# Mutations in a minibinder designed against the glycine cleavage system transcriptional repressor

The target is a bacterial glycine cleavage system transcriptional repressor. Its site combines a largely hydrophobic strand surface bordered by charged residues, a loop, and a second patch where a strand runs beside a helix. The binder is a three-helix minibinder of 69 residues.

Target sequence: MQHLVLTVIAPDQPGLVERVAQCIAAHGGNWLESRMSRMAGQFAGILRVAVPAEGYDELVEGLQGLADQGIRVLLAESGIEPSCNWKPIHLDLVGNDRPGIVRDITRLLAEHGVNLERLTTEVLPAPMSSEPLFHAEAVLAVPLTLPLEQLQQRLEALADDLMVELNFHSGE

Starting binder sequence: GREEVEEAFELAAAQFGLTEELGKKAFKFFVEVLGDKLSDDEMEELAFIVMQDFKELLRRMLEEEEESS

Structure prediction before any mutation:
């Protein structure tokens, strides 16, 4: 069995998921899991599919052929880099919503070789005002060789520049 | 601009431990398909959503291969 990870994007219309599923099944594939959302009138999904090795090329051709029906597919072959030893560090961030907060924080993390294991963000009405509130929670993959005090100082300085509150802790 | 969107896809790919090649492929694909339907800010946000989902599903693929060997 070989696995495929792929993105599907199409106009949001009835029967879209059925057409993708029929293509997968017609070529001996099995739909294992997916992440699906709607944005700007488009349906977008990321899927994981299993297929026998001898059917792999035919399934790939079938999926790409869905473009005739307006269904665009991008295959993500094995795309994970090897990682060093790291430990999880939790980051929680709250402040007034403004453009570029995620970009600025992730750029600083990248400069220090710190990857993300998880990131969730949301914009909420503030409990004590009508101004929008930005909230982010992240699990950082911090290399075991990186001094945490240095990272924390840089993150706190950035948080002050962005005027956000930041909580940084090693978890339990 | 489109340069900032490209940077966002590359940064998001790197941040989630994905290859540069996947980041570049995703940038080209999403701009081609959604570039006239989403603002640049929306595309930059999409980059992080998409790359996180790629990382999660690719990691599960590798974990299942290790367990079955």
């Amino acid at each position: 069995m070989q696995h495929l990870v792929l993105t599907v994007i199409a106009p949001d219309q009835p029967g879209l998921v059925e057409r993708v599923a029929q293509c997968i099944a017609a070529h001996g594939g099995n739909w294992l899991e997916s992440r699906m959302s709607r944005m700007a009138g488009q349906f977008a999904g990321i899927l994981r599919v299993a297929v026998p090795a001898e059917g792999y090329d035919e399934l790939v051709e079938g999926l790409q052929g869905l473009a005739d029906q307006g269904i665009r597919v991008l295959l993500a072959e094995s795309g994970i880099e090897p990682s060093c030893n790291w430990k999880p560090i939790h980051l929680d961030l709250v402040g007034n919503d403004r453009p570029g907060i995620v970009r600025d924080i992730t750029r600083l993390l990248a400069e220090h070789g710190v990857n993300l294991e998880r990131l969730t963000t949301e914009v909420l009405p503030a409990p004590m005002s009508s101004e929008p509130l930005f909230h982010a929670e992240a699990v950082l993959a911090v290399p075991l060789t990186l001094p945490l005090e240095q990272l924390q100082q840089r993150l706190e300085a950035l948080a002050d520049d962005l005027m956000v509150e930041l909580n940084f802790h090693s978890g339990e | 601009g489109r340069e900032e969107v490209e940077e966002a896809f590359e940064l998001a790919a790197a941040q989630f431990g994905l290859t540069e090649e996947l980041g570049k492929k995703a940038f080209k694909f999403f701009v081609e398909v959604l570039g006239d339907k989403l603002s640049d800010d929306e595309m930059e946000e999409l980059a992080f959503i998409v790359m996180q989902d790629f990382k999660e599903l690719l990691r599960r693929m590798l974990e299942e291969e290790e367990e079955s060997s």

All structures and binding outcomes here are predictions from a modeled interface, not measurements. Each variant is compared with the parent, meaning the best design up to that point. Target residues are labeled as such, and all others belong to the binder.

## 1. E64→W

The predicted interaction between the target and the E64→W variant is essentially unaffected. In helix 3, E64 rests against target H3 and forms a salt bridge with target R48. Tryptophan gives up the bridge but keeps the histidine contact and reaches target M1, so added packing may offset the lost charge pair. The mutation is not retained.

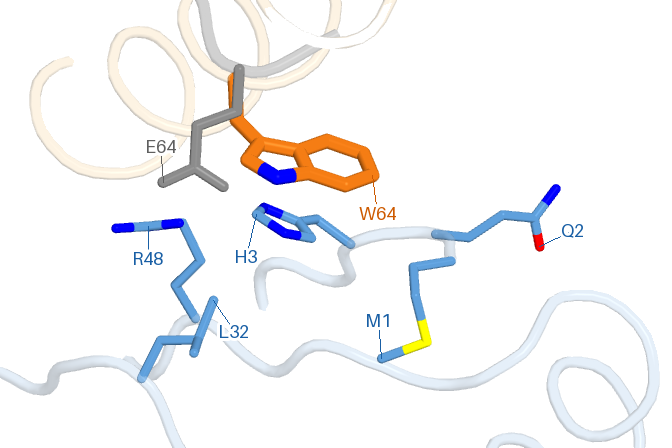
E64→W near target M1, H3 and R48, with the old side chain in gray, the new one in orange and target residues in blue. In every panel, a dashed line is a polar contact in that particular model; the discussion ignores those that don't recur across predictions.

## 2. Q52→N/L62→K/E64→K

Modeled engagement of the target by the Q52→N/L62→K/E64→K variant wanes. All three positions lie in helix 3. N52 preserves the hydrogen bond to the backbone of target L119, but K62 only grazes target I80, which leucine covered, and K64 cannot pair with target R48. The lysines are the likelier causes, although neither is tested alone. The parent stands.

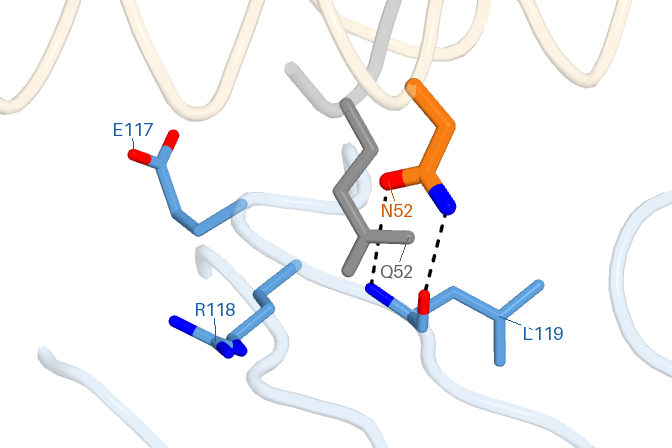
Q52→N beside target E117, R118 and L119.

## 3. F30→Y

With F30→Y, the binder is predicted to grip the target better. F30, in helix 2, lies against target strand residues T7 and I9. Tyrosine keeps both contacts and adds a hydrogen bond to target T7. It probably suits this spot because threonine offers both a methyl group for the ring and a hydroxyl as a polar partner. This variant becomes the parent.

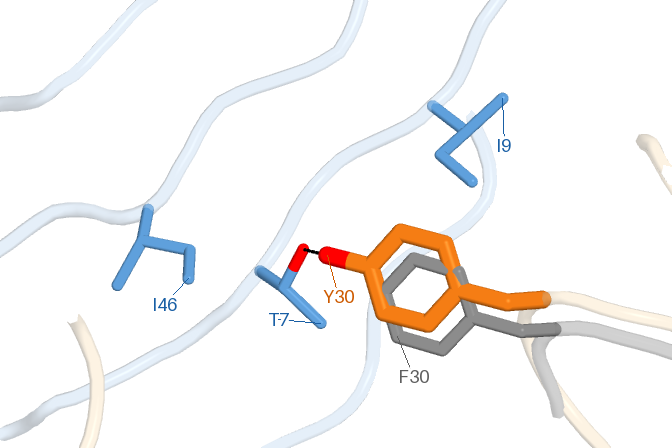
F30→Y with target T7, I9 and I46.

## 4. Q15→H/L18→F/L57→R

In the Q15→H/L18→F/L57→R variant, the computed interaction with the target is greatly weakened. The binder cannot be placed reliably, so only the old contacts offer clues. Q15, in helix 1, hydrogen-bonds to the target backbone at A110, V114 and L116, and loop residue L18 touches target I80. In helix 3, L57 sits among target V5, E33, I46, L47 and R48. Arginine may fit poorly in that partly hydrophobic pocket, but its effect is not isolated. None of the three is kept.

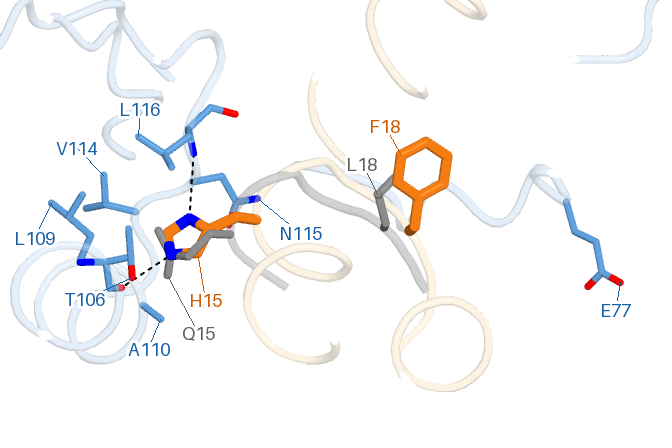
Q15→H and L18→F with target E77, T106, A110, V114 and L116.

## 5. G17→R

For G17→R, predicted binding improves relative to the parent. Glycine, in the loop after helix 1, offers only a backbone hydrogen bond to target E81. Arginine retains it, extends across target I80, S83 and N115, and forms a salt bridge with target E117. Nearby, T19 shifts its backbone hydrogen bond from target G79 to target S78. The long cationic side chain plausibly helps by spanning the target's loop and an acidic strand position. The mutation is carried forward.

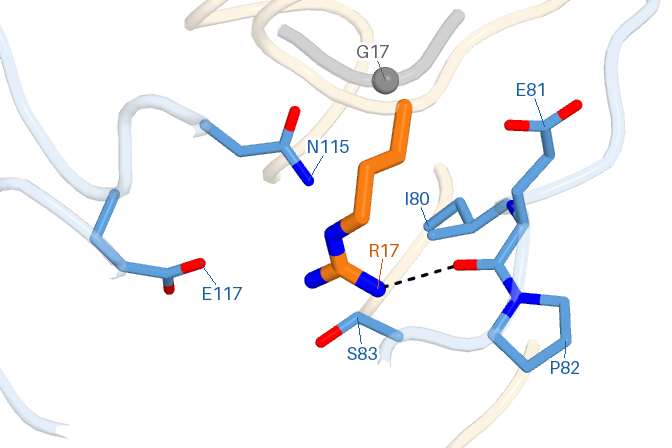
G17→R among target I80, E81, S83, N115 and E117.

## 6. F48→K

For the binder in complex with the target, F48→K is predicted to be a strongly affinity-reducing change. F48 projects from helix 3 onto target V102, T106 and L119. The variant yields no dependable model of the complex, but a flexible, charged lysine is presumably a poor substitute for an aromatic ring on this mostly nonpolar patch. F48 stays.

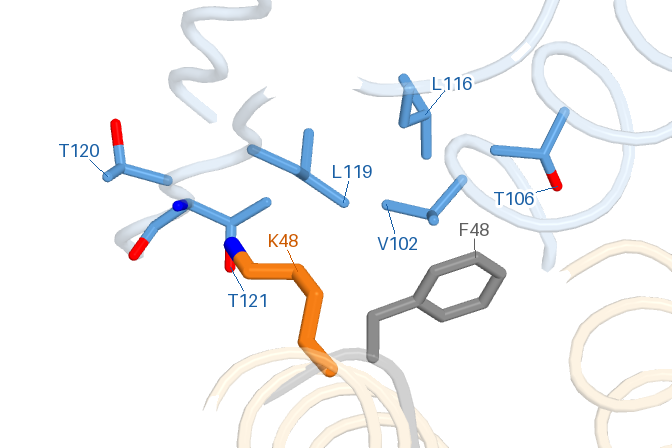
F48→K, overlaid on the parent's pose, near target V102, T106 and L119.

## 7. Q15→D/D41→E/R60→K

The modeled interaction between the target and the Q15→D/D41→E/R60→K variant suffers severely, and its binding geometry is uncertain. In the parent, Q15 donates a hydrogen bond to the backbone of target V114. In helix 3, D41 touches target P99 and R60 pairs with target E33. Aspartate lacks the donor group of glutamine, which could matter, but the other mutations may contribute. The parent is unchanged.

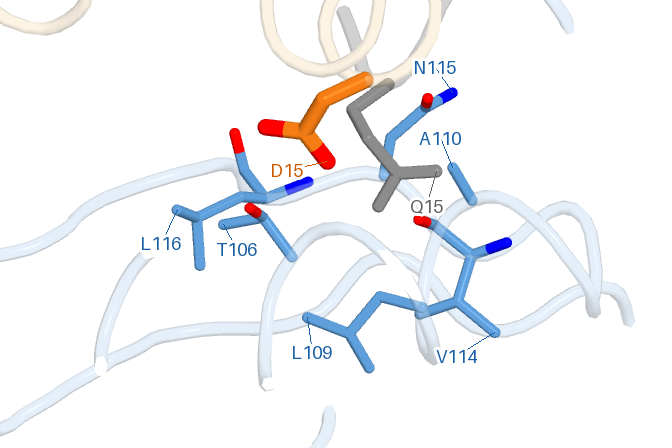
Q15→D with target A110, V114 and L116.

## 8. L34→R

Predicted engagement of the target by the L34→R variant declines. L34, in helix 2, contacts target M39 and Q42. Arginine leaves the methionine, lies along target I9, A10 and P11, and hydrogen-bonds to target Q42 and the backbone of target G70. Meanwhile, E32 loses its salt bridge with target R72. That loss, or the cost of partly burying a charge, may outweigh the new contacts. Leucine is retained.

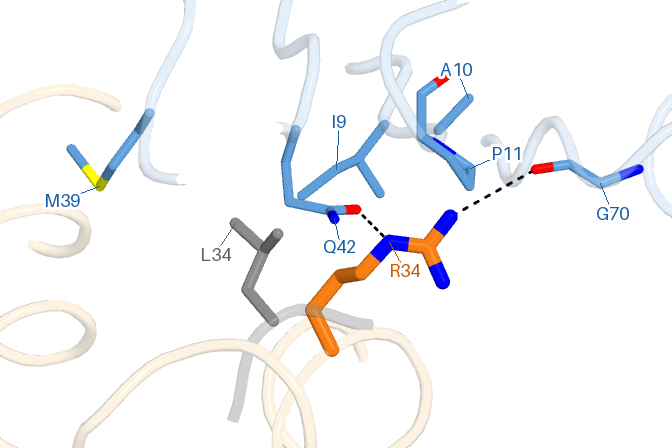
L34→R among target I9, P11, M39, Q42 and G70.

## 9. E64→T

With E64→T, the binder is expected to grip the target less well. Threonine still touches target H3 but forms no salt bridge with target R48. Tryptophan lost the same bridge without evident cost in variant 1, which suggests that the charge pair is useful and that a small side chain cannot compensate through packing. The parent keeps E64.

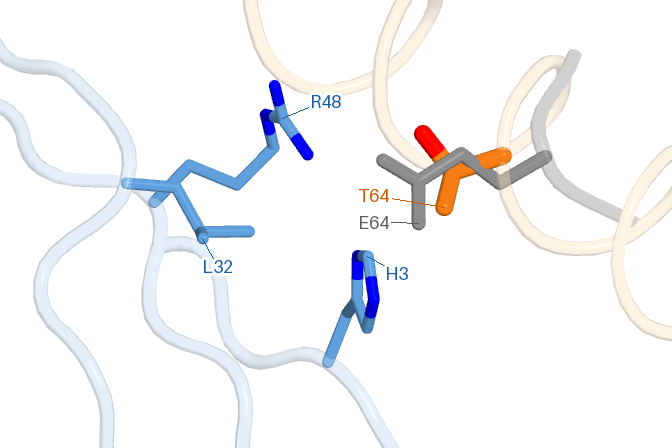
E64→T beside target H3, L32 and R48.

## 10. R17→I/E32→D/E45→A

In the R17→I/E32→D/E45→A variant, the predicted interaction is sharply weakened, leaving no trustworthy bound arrangement. Isoleucine cannot reproduce the salt bridge from R17 to target E117, and aspartate shortens the helix 2 side chain that pairs with target R72. E45, in helix 3, has no consistent partner in the parent. The first two mutations therefore seem more consequential, though this variant cannot separate them. All three are discarded.

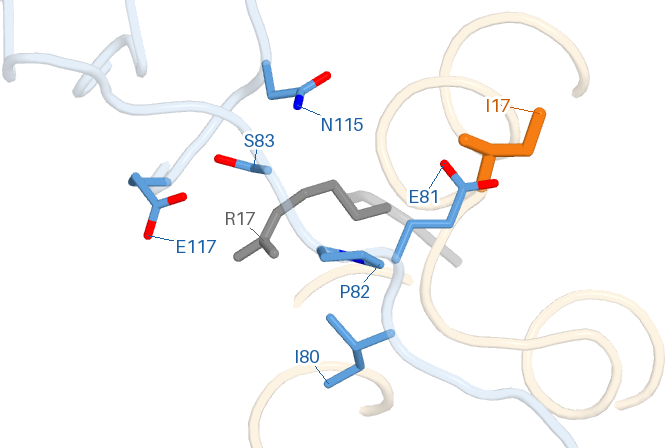
R17→I, overlaid on the parent's pose, with target E81, S83, N115 and E117.

## 11. K25→R/K55→Y/R59→Q

For K25→R/K55→Y/R59→Q, computed binding stays about level with the parent. In helix 2, R25 turns marginal contacts into packing against target L74 and a salt bridge with target E77. In helix 3, Y55 replaces a salt bridge to target E117 with a hydrogen bond, and both Y55 and Q59 meet target I80. Gains and losses may cancel, and the set is not adopted.

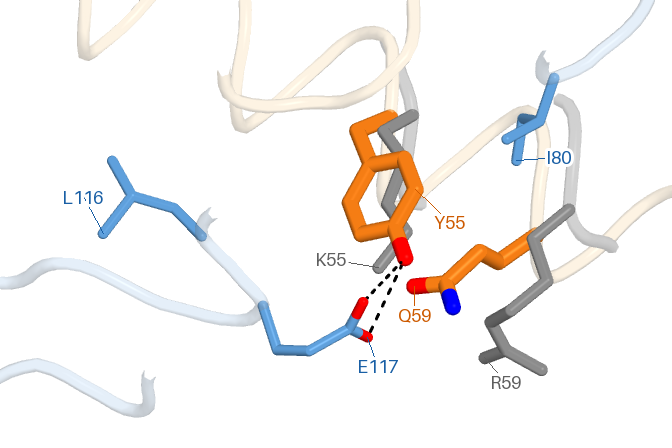
K55→Y and R59→Q near target I80, L116 and E117.

## 12. D53→S/L58→P/E64→L

D53→S/L58→P/E64→L is a change that greatly reduces predicted affinity, and the complex cannot be modeled with confidence. The mutations remove the acids that pair with target R35 and R48, along with a leucine that contacts target V5. Proline, which lacks a backbone amide hydrogen, may also distort helix 3. Any of these could contribute, and the parent stands.

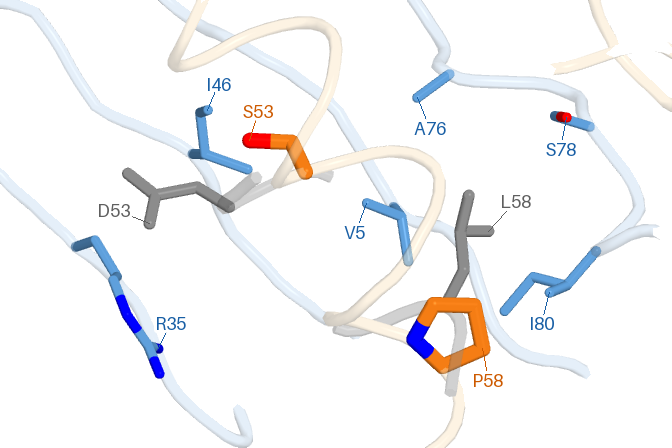
L58→P and D53→S, overlaid on the parent's pose, with target V5, R35, I46 and I80.

## 13. Q15→N/E44→I/S68→N

The predicted interaction between the target and the Q15→N/E44→I/S68→N variant benefits. N15 keeps the main-chain hydrogen bond with target L116, while its shorter amide bonds to the backbone of target T106 instead of target V114. In helix 3, I44 gives up a salt bridge with target R103, which now pairs with E4. Position 68 has no regular contact before or after. New backbone hydrogen bonds link A14 to target N115 and T19 to target G79. Helix 1 may be better seated, but no single mutation can be credited. All three are carried forward.

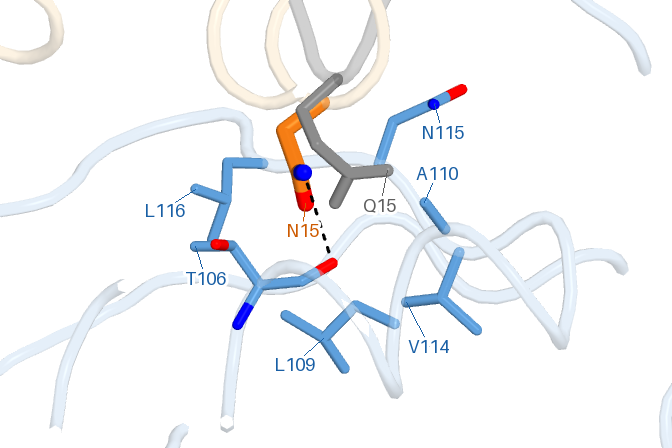
Q15→N with target T106, V114, N115 and L116.

## 14. S69→Q

Modeled engagement of the target by the S69→Q variant persists essentially unchanged. Neither side chain makes a lasting contact from the binder's C terminus, which probably explains the indifference. The mutation is not kept.

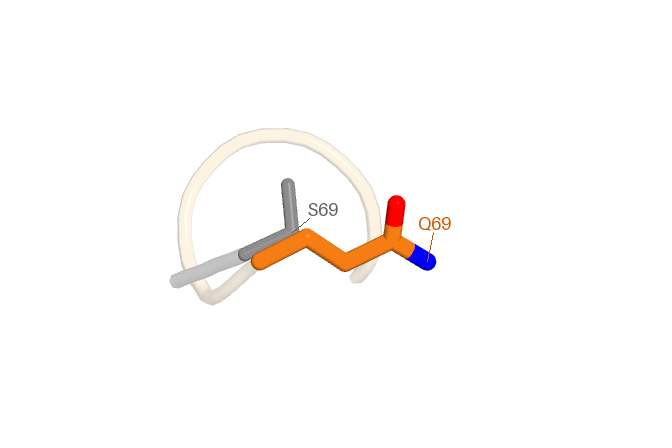
S69→Q, with no target residue near enough to be drawn.

## 15. E67→L

With E67→L, the binder is predicted to grip the target about as well as before. Near the end of helix 3, neither glutamate nor leucine finds a stable partner, so the added hydrophobic surface apparently goes unused. E67 remains.

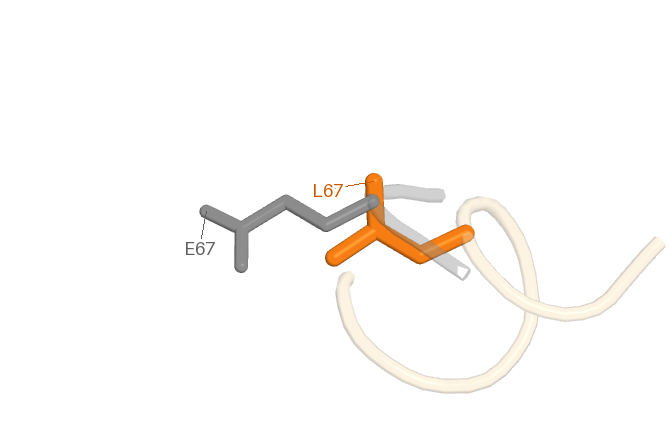
E67→L, with no target residue within drawing range.

## 16. A26→S/K55→F/R60→K

In the A26→S/K55→F/R60→K variant, the computed interaction is much weakened, and no reliable placement emerges. In the parent, A26 in helix 2 brushes target L74, K55 hydrogen-bonds to the backbone of target E117, and R60 lies against the similarly charged target R48. Phenylalanine cannot supply the lysine's hydrogen bond, but the contacts do not clearly explain so large a drop. R60→K also occurs in variant 7, though never alone. The parent is retained.

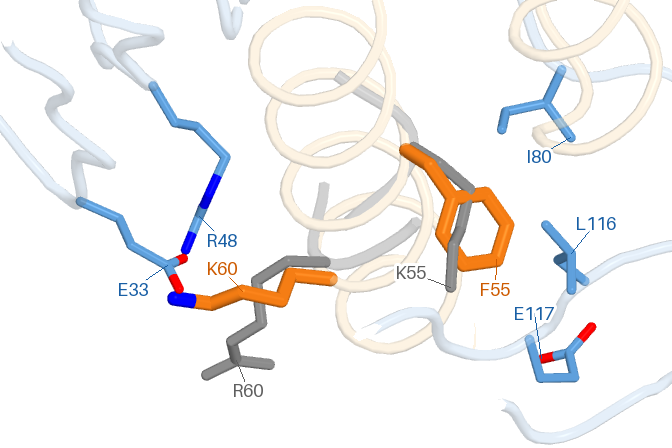
R60→K and K55→F, overlaid on the parent's pose, with target E33, R48, I80 and E117.

## 17. E32→D

For E32→D, predicted binding deteriorates relative to the parent. E32 forms a salt bridge with target R72, whereas D32 makes no persistent contact. The charge is the same, so the side chain, shorter by one methylene, probably fails to reach. Glutamate is kept.

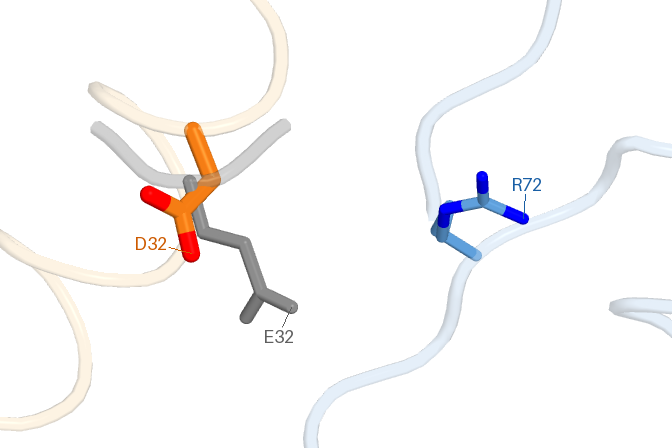
E32→D near target R72.

## 18. E21→K

In the modeled complex, E21→K is a strongly affinity-reducing change. E21, in helix 2, has no stable target partner. Lysine gains a salt bridge with target E77, and K55 gains one with target E117. However, T19 loses its backbone hydrogen bond to target G79 and its contact with target E81, and Y30 leaves target A44. The loop may be disturbed, but variant 5 tolerated losing that same hydrogen bond, so the contacts leave the size of the effect unexplained. The mutation is dropped.

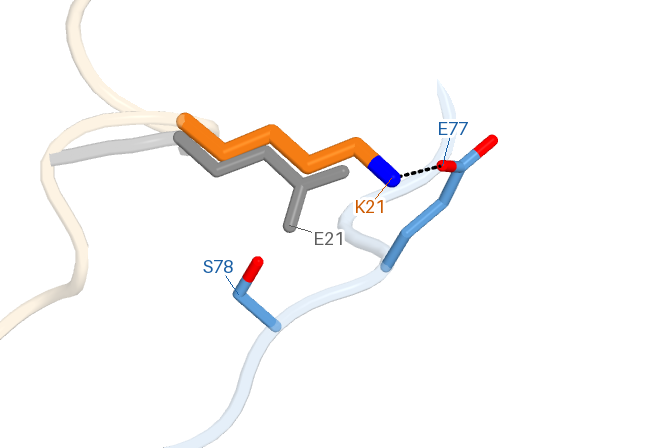
E21→K beside target E77 and S78.

## Final design and target preferences

The best design is variant 13, which carries Q15→N/G17→R/F30→Y/E44→I/S68→N relative to the start. Its predicted binding is far better than that of the starting design, and its interface is modeled with confidence.

Final binder sequence: GREEVEEAFELAAANFRLTEELGKKAFKFYVEVLGDKLSDDEMIELAFIVMQDFKELLRRMLEEEEENS

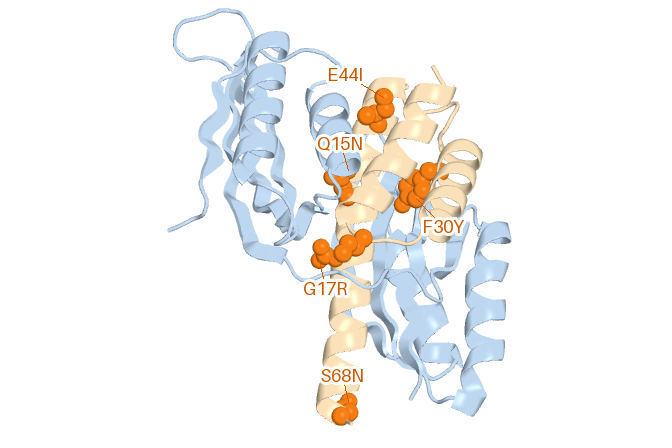
The whole final complex, with the target in pale blue, the binder in pale orange and side chains that differ from the start as orange spheres.

The predictions favor a binder that covers the target's strands with nonpolar side chains. F29, Y30, L34, F54, L57 and L58 do this around target V5, T7, I9 and I46, while F48 covers target V102 and T106 on the second patch. Single mutations support tyrosine at 30, which combines packing with a hydrogen bond, and favor leucine at 34 and phenylalanine at 48 over the basic residues tried. The roles of the others are inferred mainly from modeled contacts.

Around this core, the predictions favor polar side chains of suitable reach: arginine at 17 toward target E117, glutamate at 32 toward target R72, and glutamate at 64 toward target R48, where tryptophan does about as well. An amide at 15 appears to suit the nearby target backbone, although that position changes only in combination with others.

The predictions argue against placing positive charge at 21, 34 or 48, shortening E32 or replacing E64 with threonine. Arginine at 57 and proline at 58 are suspect on chemical grounds but are not tested alone. Mutations at 67 and 69 make little difference, and a new salt bridge or hydrogen bond does not by itself ensure better predicted binding.